Substitutions in an antibody Fv against a HicB-like antitoxin

This site poses a mixed chemical problem: charged side chains, greasy patches and exposed backbone lie close together, and a binder must compensate any polar group it takes out of water. The target is a HicB-like antitoxin domain-containing protein, and the binder is an antibody Fv. All structures and binding effects here are computed predictions, not laboratory measurements.

Target: MKFKVMLEPSEEGGFTVFVPSLPGCISEGDTLEEALKNIREAIELYLEPVEDDYIVHDKVIVRELEL

Starting Fv: VH: QVQLVQSGAEVKKPGASVKVSCKASGYISEFMVINWVRQAPGQGLEWMGWIYLLRGSADYAQKVQGRVTMTADTSTSTAYMDLRSLRSDDTAVYYCARMDFAAVIVAMDVWGQGTTVTVSS VL: DIVMTQTPLSLSVTPGQPASISCKSSQSLDDDIIINALYWYLQKPGQPPQLLIYEISNRFSGVPDRFSGSGSGTDFTLKISRVEAEDVGIYYCMQVMGNRLTFGQGTKVEIK

Structure prediction before any mutation:
Amino acid sequence: MKFKVMLEPSEEGGFTVFVPSLPGCISEGDTLEEALKNIREAIELYLEPVEDDYIVHDKVIVRELEL
Amino acid sequence: QVQLVQSGAEVKKPGASVKVSCKASGYISEFMVINWVRQAPGQGLEWMGWIYLLRGSADYAQKVQGRVTMTADTSTSTAYMDLRSLRSDDTAVYYCARMDFAAVIVAMDVWGQGTTVTVSS
Amino acid sequence: DIVMTQTPLSLSVTPGQPASISCKSSQSLDDDIIINALYWYLQKPGQPPQLLIYEISNRFSGVPDRFSGSGSGTDFTLKISRVEAEDVGIYYCMQVMGNRLTFGQGTKVEIK
């Protein structure tokens, strides 16, 4: 599943990044590259299911997701 | 449904400035930008930047950075592009085009009619 | 900083014959989570540009099915299966990545 992002320049010289389809999914970064990295991580966390059911499987899943 | 109506043609001398307006009618989302795109005679399309219509912040193309200011008046849903220190190679048709990052289709799907700016001595 | 390069820059087509326009980006537009969009626009003589294709391959409302877009990575193609007189104009690819938007140089399509 892929998402459109909106970047707004900040007064401090970085960026705030929004995902309009995911309310409250927001990040920032000091550079464009950092801001895009951070919103990617925020999206992944936003969509993460409840952890308790996956703790035993996390070792396998985490190693596959550590790309 | 959404329409963009631009201000009329301008004739300017080198060194002057020009301010083109783009009035949006219809629904305005908080994630809507107004793009400014120009086209010199016989040339291709050149993106100049965009402004978030309700937020007022702008992103500028590197080539025009420092000479252009984009502003918005939220009470009238009007975007402005102010280009300073005009040169003859700024002669072009200037278009505004909306793009709404919250829409189902995120694209420049509505364009203004264009504003001809002629810079001559 | 992304450069979009179109080929050919001019195309003369017999009515009813196919046409194909290539657009190459200086960087990959692929991403596994973020949509980096590729578009095609048509500018008919004396008119503002109009949207044909959004997000590589989706036809905008009212666009005939003889228009198709495809591609990935750095290589994108617009195809017109049977060129008609109303298809004359200049075709532009365009990308949106991050807070930057760039057009290709345009491809002029004429009927011969």

Binder residues carry a VH or VL label, and unlabelled residues are the target's. Numbering is sequential along each chain. Each design is made from, and compared with, the baseline: the best so far, initially the starting Fv.

1. Q: VL Asp31, in CDR-L1, makes a salt bridge with Arg40 and a backbone hydrogen bond to Lys2. Is VL Asp31→Ser predicted to favour binding or disfavour it?
A: Disfavour it, so the baseline stays. The variant cannot be placed reliably, but neutral serine cannot form a salt bridge, which may matter in this baseline.

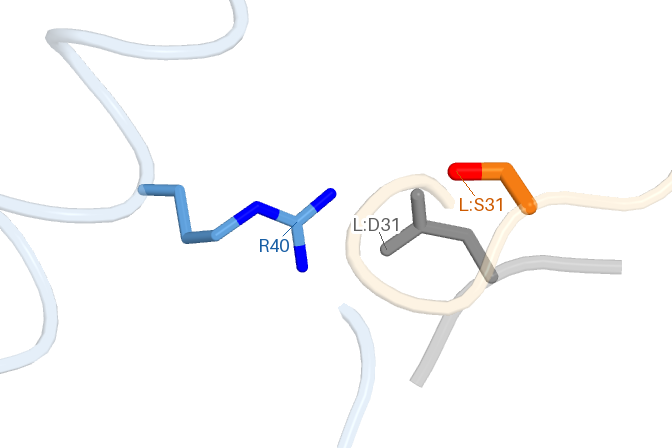
VL Asp31→Ser near Arg40, with the old side chain gray, the new one orange and the target blue. Dashes in these pictures mark polar contacts in a single prediction; the text goes by what most predictions agree on, which may be fewer bonds.

2. Q: Consider VH Arg55→Tyr + VL Asp31→Gln + VL Ile33→Trp. VH Arg55 pairs with Glu8 and touches Phe18, VL Asp31 pairs with Arg40, and VL Ile33 meets Phe3, Ile43 and Glu44. Would dropping this design mean missing a better binder?
A: No, drop it; predicted binding declines sharply. No dependable structure emerges, and no single substitution can be blamed.

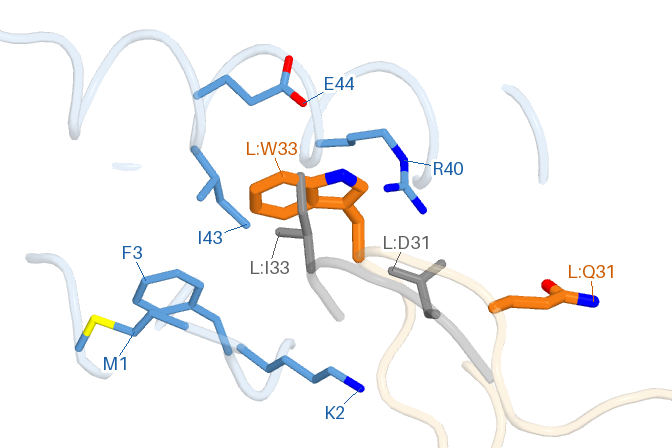
VL Ile33→Trp + VL Asp31→Gln, laid onto the baseline's pose, near Lys2, Phe3, Arg40 and Ile43.

3. Q: VL Ile35, in CDR-L1, lies along Lys2, Phe3 and Lys4, pairing backbones with Phe3. Is binding diminished in the VL Ile35→Asp variant?
A: No; predicted binding is enhanced, and this becomes the baseline. Aspartate keeps those contacts and adds a salt bridge to Lys4, the likely source of the gain.

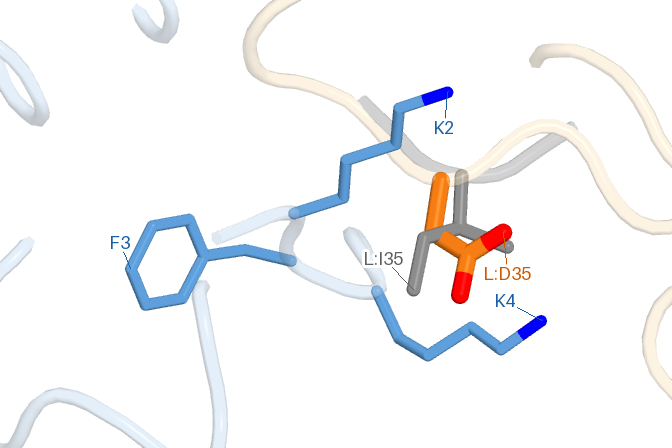
VL Ile35→Asp beside Lys2, Phe3 and Lys4.

4. Q: VL Ile33 pairs backbones with Phe3 and rests against Arg40, Ile43 and Glu44. Would VL Ile33→Phe help or hurt the modelled interaction?
A: Hurt, so isoleucine stays. The backbone bond survives, but this position loses Arg40, as does VL Asp32. The rigid ring probably disturbs that neighbouring salt bridge, outweighing contacts gained elsewhere.

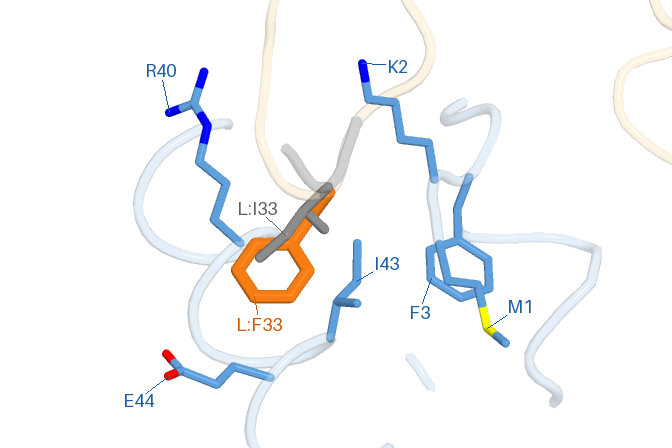
VL Ile33→Phe among Phe3, Arg40, Ile43 and Glu44.

5. Q: VL Asp35 lies along Lys2 and Phe3 and forms a salt bridge with Lys4. Does VL Asp35→Gly raise predicted binding?
A: It doesn't; it lowers it greatly, and aspartate stays. The pose is uncertain, but removing the side chain plausibly costs packing and loosens a loop that must align with the target's backbone.

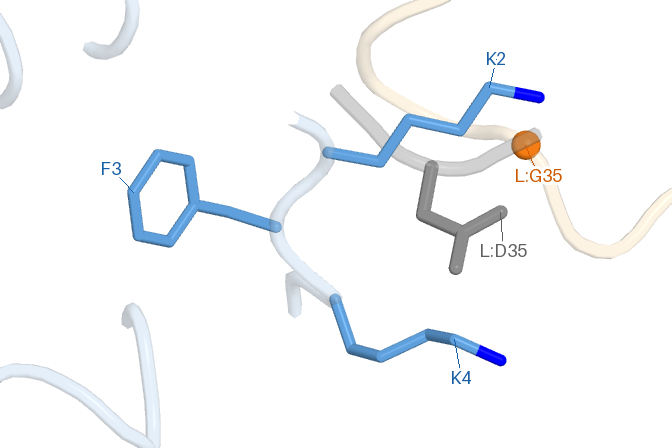
VL Asp35→Gly beside Lys2, Phe3 and Lys4.

6. Q: VL Ala37, also in CDR-L1, only grazes Lys4. Is the VL Ala37→Asp variant predicted to be the better binder?
A: Yes, predicted better, and it becomes the baseline. Aspartate packs against Lys4 and forms a salt bridge, suggesting that this lysine welcomes more negative charge nearby.

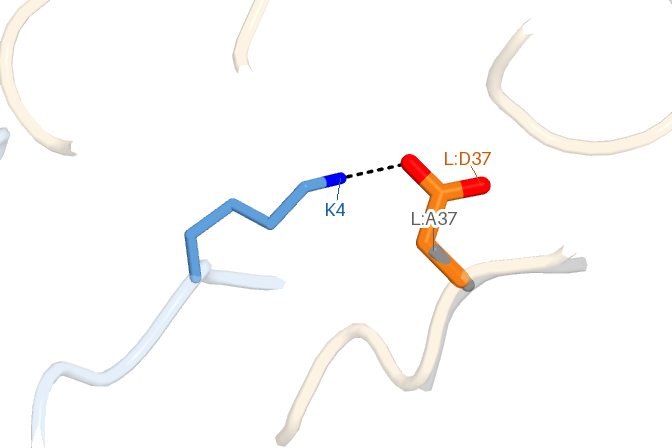
VL Ala37→Asp beside Lys4.

7. Q: VH Tyr52 touches Met6 and Glu8 and hydrogen-bonds to Leu7's backbone, VH Phe101 covers Val5 and Met6, and VL Val96 has no consistent partner. Does VH Tyr52→Leu + VH Phe101→Tyr + VL Val96→Glu favour predicted binding or disfavour it?
A: Favours it, and all three carry forward. VH Leu52 keeps Met6 and Glu8, VH Tyr101 keeps Met6, and VH Trp50 gains Met6 and Pro9. From CDR-L3, VL Glu96 forms a salt bridge to Lys4, while VL Asp35 and VL Glu55 lose theirs. The credit cannot be divided.

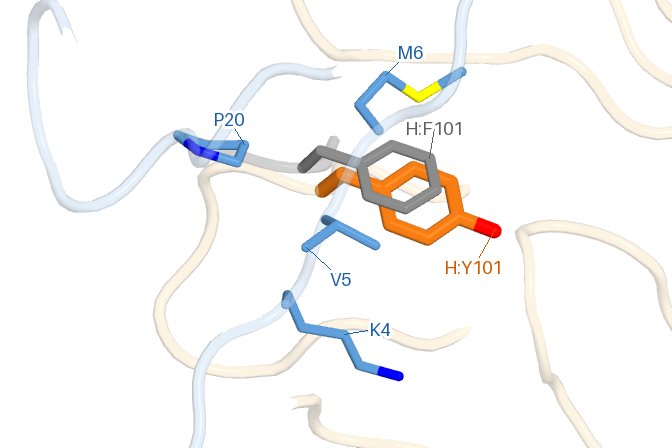
VH Phe101→Tyr near Lys4, Val5, Met6 and Pro20.

8. Q: VL Asp35 still lies along Lys2, Phe3 and Lys4, now without a salt bridge. Would skipping VL Asp35→Ile mean missing a better binder?
A: No, it is predicted to bind about the same, so aspartate stays. Isoleucine preserves the packing and the Phe3 backbone bond. Charge here probably matters less now that VL Glu96 pairs with Lys4.

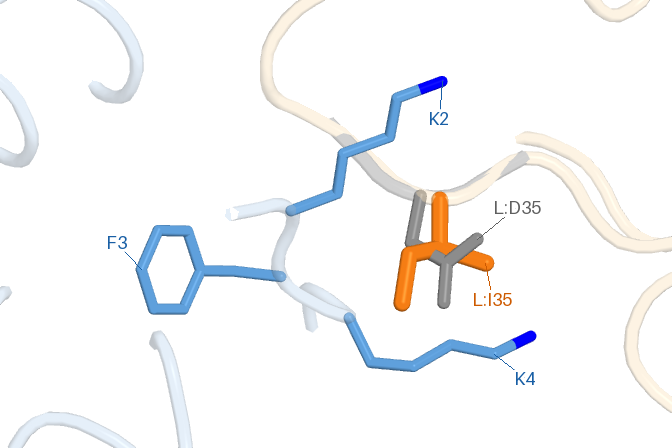
VL Asp35→Ile beside Lys2, Phe3 and Lys4.

9. Q: VH Tyr101, in CDR-H3, rests on Met6. Is binding diminished in the VH Tyr101→Trp variant?
A: No, predicted binding is about level, and the baseline stands. Tryptophan keeps Met6 and reaches Lys4, but VH Leu52 loses Glu8. Either aromatic side chain seems adequate to cover the methionine.

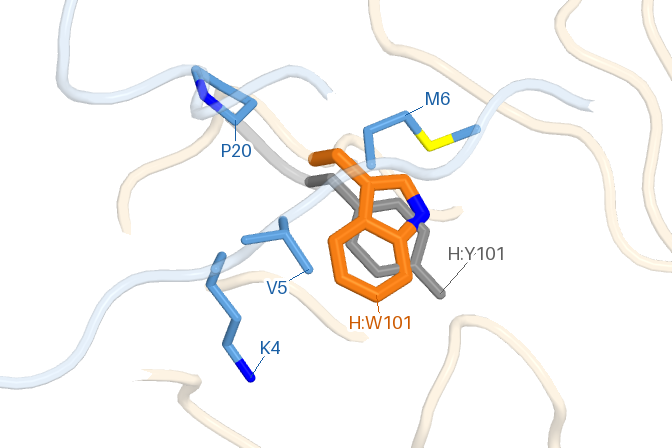
VH Tyr101→Trp near Lys4, Val5, Met6 and Pro20.

10. Q: VH Ser57, in CDR-H2, hydrogen-bonds to Glu8, and VL Glu96 pairs with Lys4. Would VH Ser57→Thr + VL Glu96→Asp help or hurt the computed interaction?
A: Hurt, so neither is kept. Both polar links persist, yet VH Val33 and VH Trp50 lose Met6. The shorter acid or the branched threonine may shift the fit.

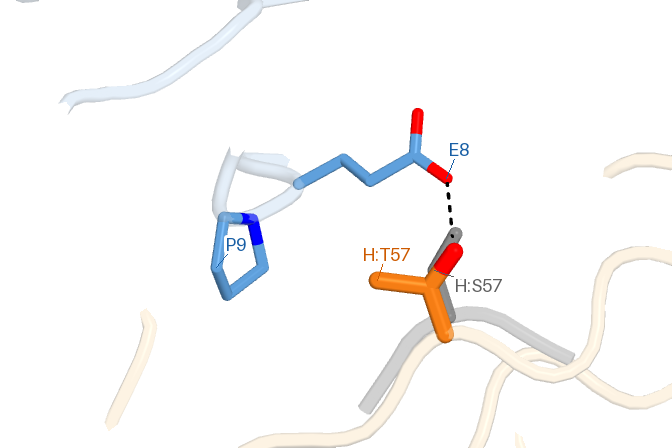
VH Ser57→Thr beside Glu8 and Pro9.

11. Q: VL Glu96 holds a salt bridge to Lys4. Does VL Glu96→Gln raise predicted binding?
A: It doesn't; it lowers it, and glutamate stays. Glutamine hydrogen-bonds to Lys4 and VL Asp35 regains its salt bridge, but some packing against Met6 disappears. Since glutamine and glutamate are similar in size, the charge at this position probably matters.

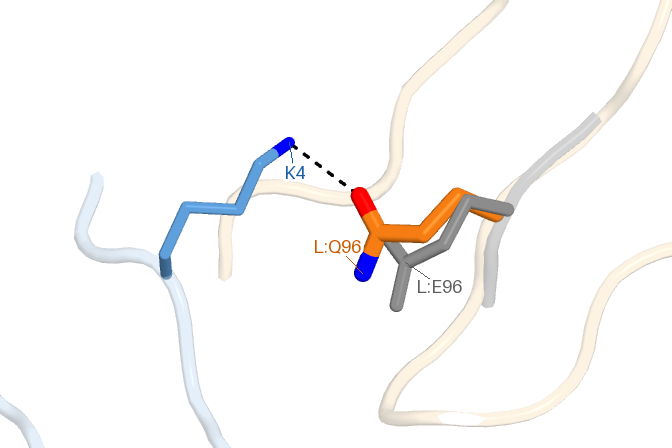
VL Glu96→Gln beside Lys4.

12. Q: VH Phe31, in CDR-H1, covers Met6, Phe18 and Pro20, VH Ala58 brushes Pro9, and VL Ile34 touches Val5 and Leu36. Is VH Phe31→Arg + VH Ala58→Ser + VL Ile34→Leu predicted to be the better binder?
A: No, predicted worse, and it is set aside. VH Arg31 loses Met6, VH Ser58 remains peripheral, and VL Leu34 trades Val5 for Arg40. Poorer hydrophobic coverage is a plausible cause.

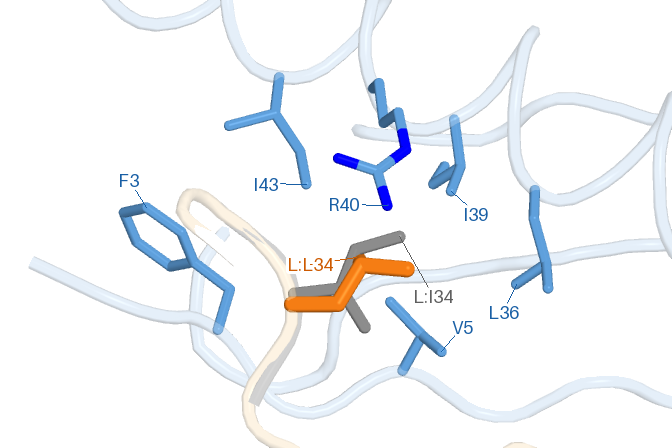
VL Ile34→Leu among Phe3, Val5, Leu36 and Arg40.

13. Q: VH Ser57 bonds to Glu8, VH Tyr101 rests on Met6, and VL Tyr39 skims Lys4. Does VH Ser57→Pro + VH Tyr101→Arg + VL Tyr39→Asn favour predicted binding or disfavour it?
A: Strongly disfavours it, so the baseline holds. VH Pro57 cannot donate the Glu8 hydrogen bond, VH Arg101 touches Met6 and bonds to Val5's backbone, and VL Asn39 makes no lasting contact. A constrained loop or positive charge near Lys4 could contribute.

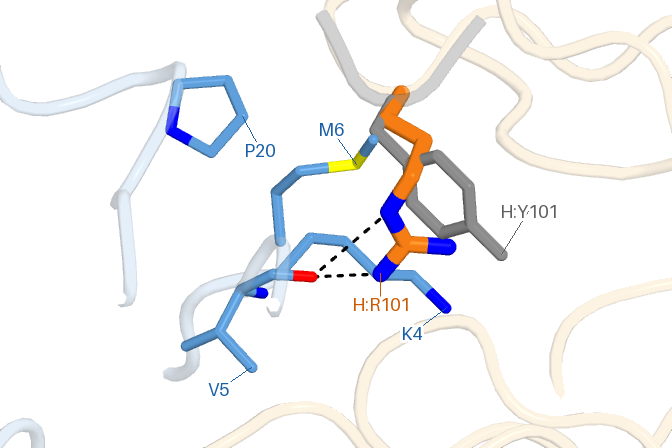
VH Tyr101→Arg near Lys4, Val5, Met6 and Pro20.

14. Q: VH Arg55 pairs with Glu8, and VL Asp31 with Arg40. Would leaving out VH Arg55→Ser + VL Asp31→Gly mean missing a better binder?
A: No, modelled binding is about the same, and the baseline remains. Those salt bridges vanish, but VL Gly31 keeps the backbone bond to Lys2. New packing against Arg40 by VL Asp32 and VL Ile34 may compensate.

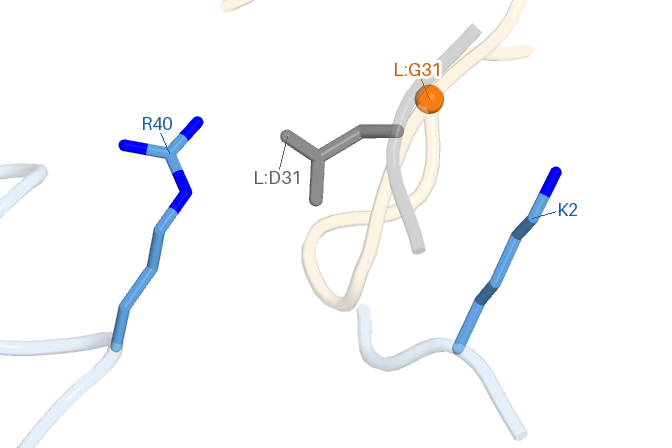
VL Asp31→Gly near Lys2 and Arg40.

15. Q: VH Trp50, in CDR-H2, sits against Met6 and Pro9. Is binding diminished in the VH Trp50→Tyr variant?
A: No, predicted binding is comparable, and tryptophan stays. Tyrosine keeps those contacts and hydrogen-bonds to Leu7's backbone, which may only repay the cost of displacing water.

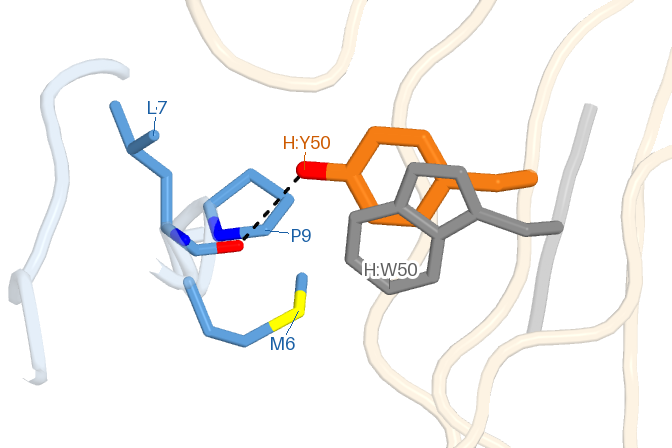
VH Trp50→Tyr beside Met6, Leu7 and Pro9.

16. Q: VH Phe31 covers Met6, Phe18 and Pro20, while VL Asn99 touches Met6 and hydrogen-bonds to the backbone of Val5 and Leu7. Would VH Phe31→Tyr + VL Asn99→Gln help or hurt the predicted interaction?
A: Hurt, so neither is kept. VH Tyr31 retains its partners, but VL Gln99 loses the Val5 bond, and VH Val33 and VH Trp50 lose Met6. The longer amide may fit this backbone less well, though its effect is not isolated.

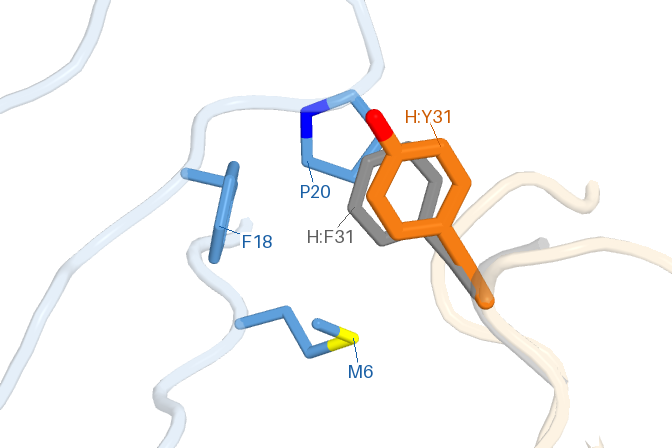
VH Phe31→Tyr against Met6, Phe18 and Pro20.

17. Q: VL Ile33 pairs backbones with Phe3 and touches Arg40, Ile43 and Glu44, while VL Gly98, in CDR-L3, hardly reaches Leu7. Does VL Ile33→Leu + VL Gly98→Leu raise predicted binding?
A: It does, and both carry forward. VL Leu33 keeps the backbone bond and nestles against Phe3, Arg40 and Ile43, while VL Leu98 reaches Leu7 and Leu36. Added hydrophobic burial by either or both is the likely reason.

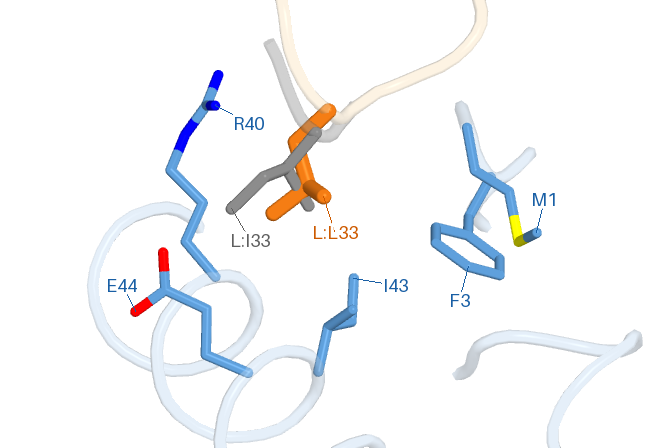
VL Ile33→Leu among Phe3, Arg40, Ile43 and Glu44.

Design 17 is the best overall, predicted to bind far better than the start. It carries VH Tyr52→Leu + VH Phe101→Tyr + VL Ile33→Leu + VL Ile35→Asp + VL Ala37→Asp + VL Val96→Glu + VL Gly98→Leu.

Final Fv: VH: QVQLVQSGAEVKKPGASVKVSCKASGYISEFMVINWVRQAPGQGLEWMGWILLLRGSADYAQKVQGRVTMTADTSTSTAYMDLRSLRSDDTAVYYCARMDYAAVIVAMDVWGQGTTVTVSS VL: DIVMTQTPLSLSVTPGQPASISCKSSQSLDDDLIDNDLYWYLQKPGQPPQLLIYEISNRFSGVPDRFSGSGSGTDFTLKISRVEAEDVGIYYCMQEMLNRLTFGQGTKVEIK

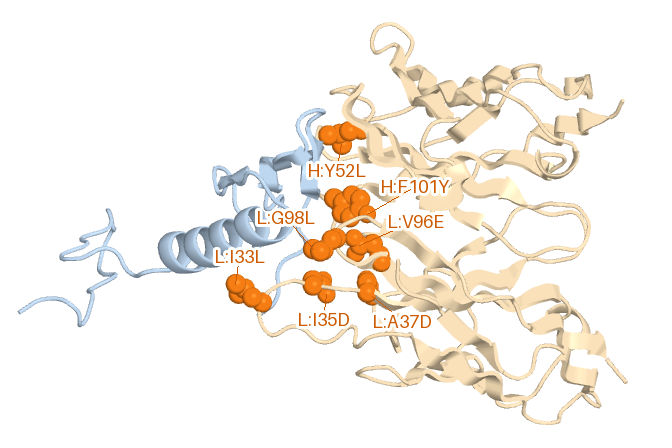
The final complex, with the target pale blue, the binder pale orange and side chains that differ from the start as orange spheres.

What does this target want? The predictions favour negative charge around Lys4. Aspartate at VL 35 and at VL 37 each helps when introduced, and glutamate outperforms glutamine at VL 96. With the other acids present, isoleucine serves about as well at VL 35.

They also favour matching the target's backbone, through VL 33 and VL 35 at Phe3 and VL Asn99 at Val5 and Leu7. Aromatic side chains at VH 31, VH 50 and VH 101 cover Met6, with tyrosine or tryptophan acceptable at the latter two. Leucines at VL 33 and VL 98, favoured as a pair, extend the packing over Phe3, Leu7 and Leu36. The salt bridges from VH Arg55 and VL Asp31 appear dispensable in a later baseline, although serine at VL 31 hurts the starting design.

The predictions argue against glycine at VL 35 and an aromatic ring at VL 33. Less certainly, since they appear only in combinations, avoid proline at VH 57, arginine at VH 31 or VH 101, and changes in side-chain length at VL Glu96 or VL Asn99.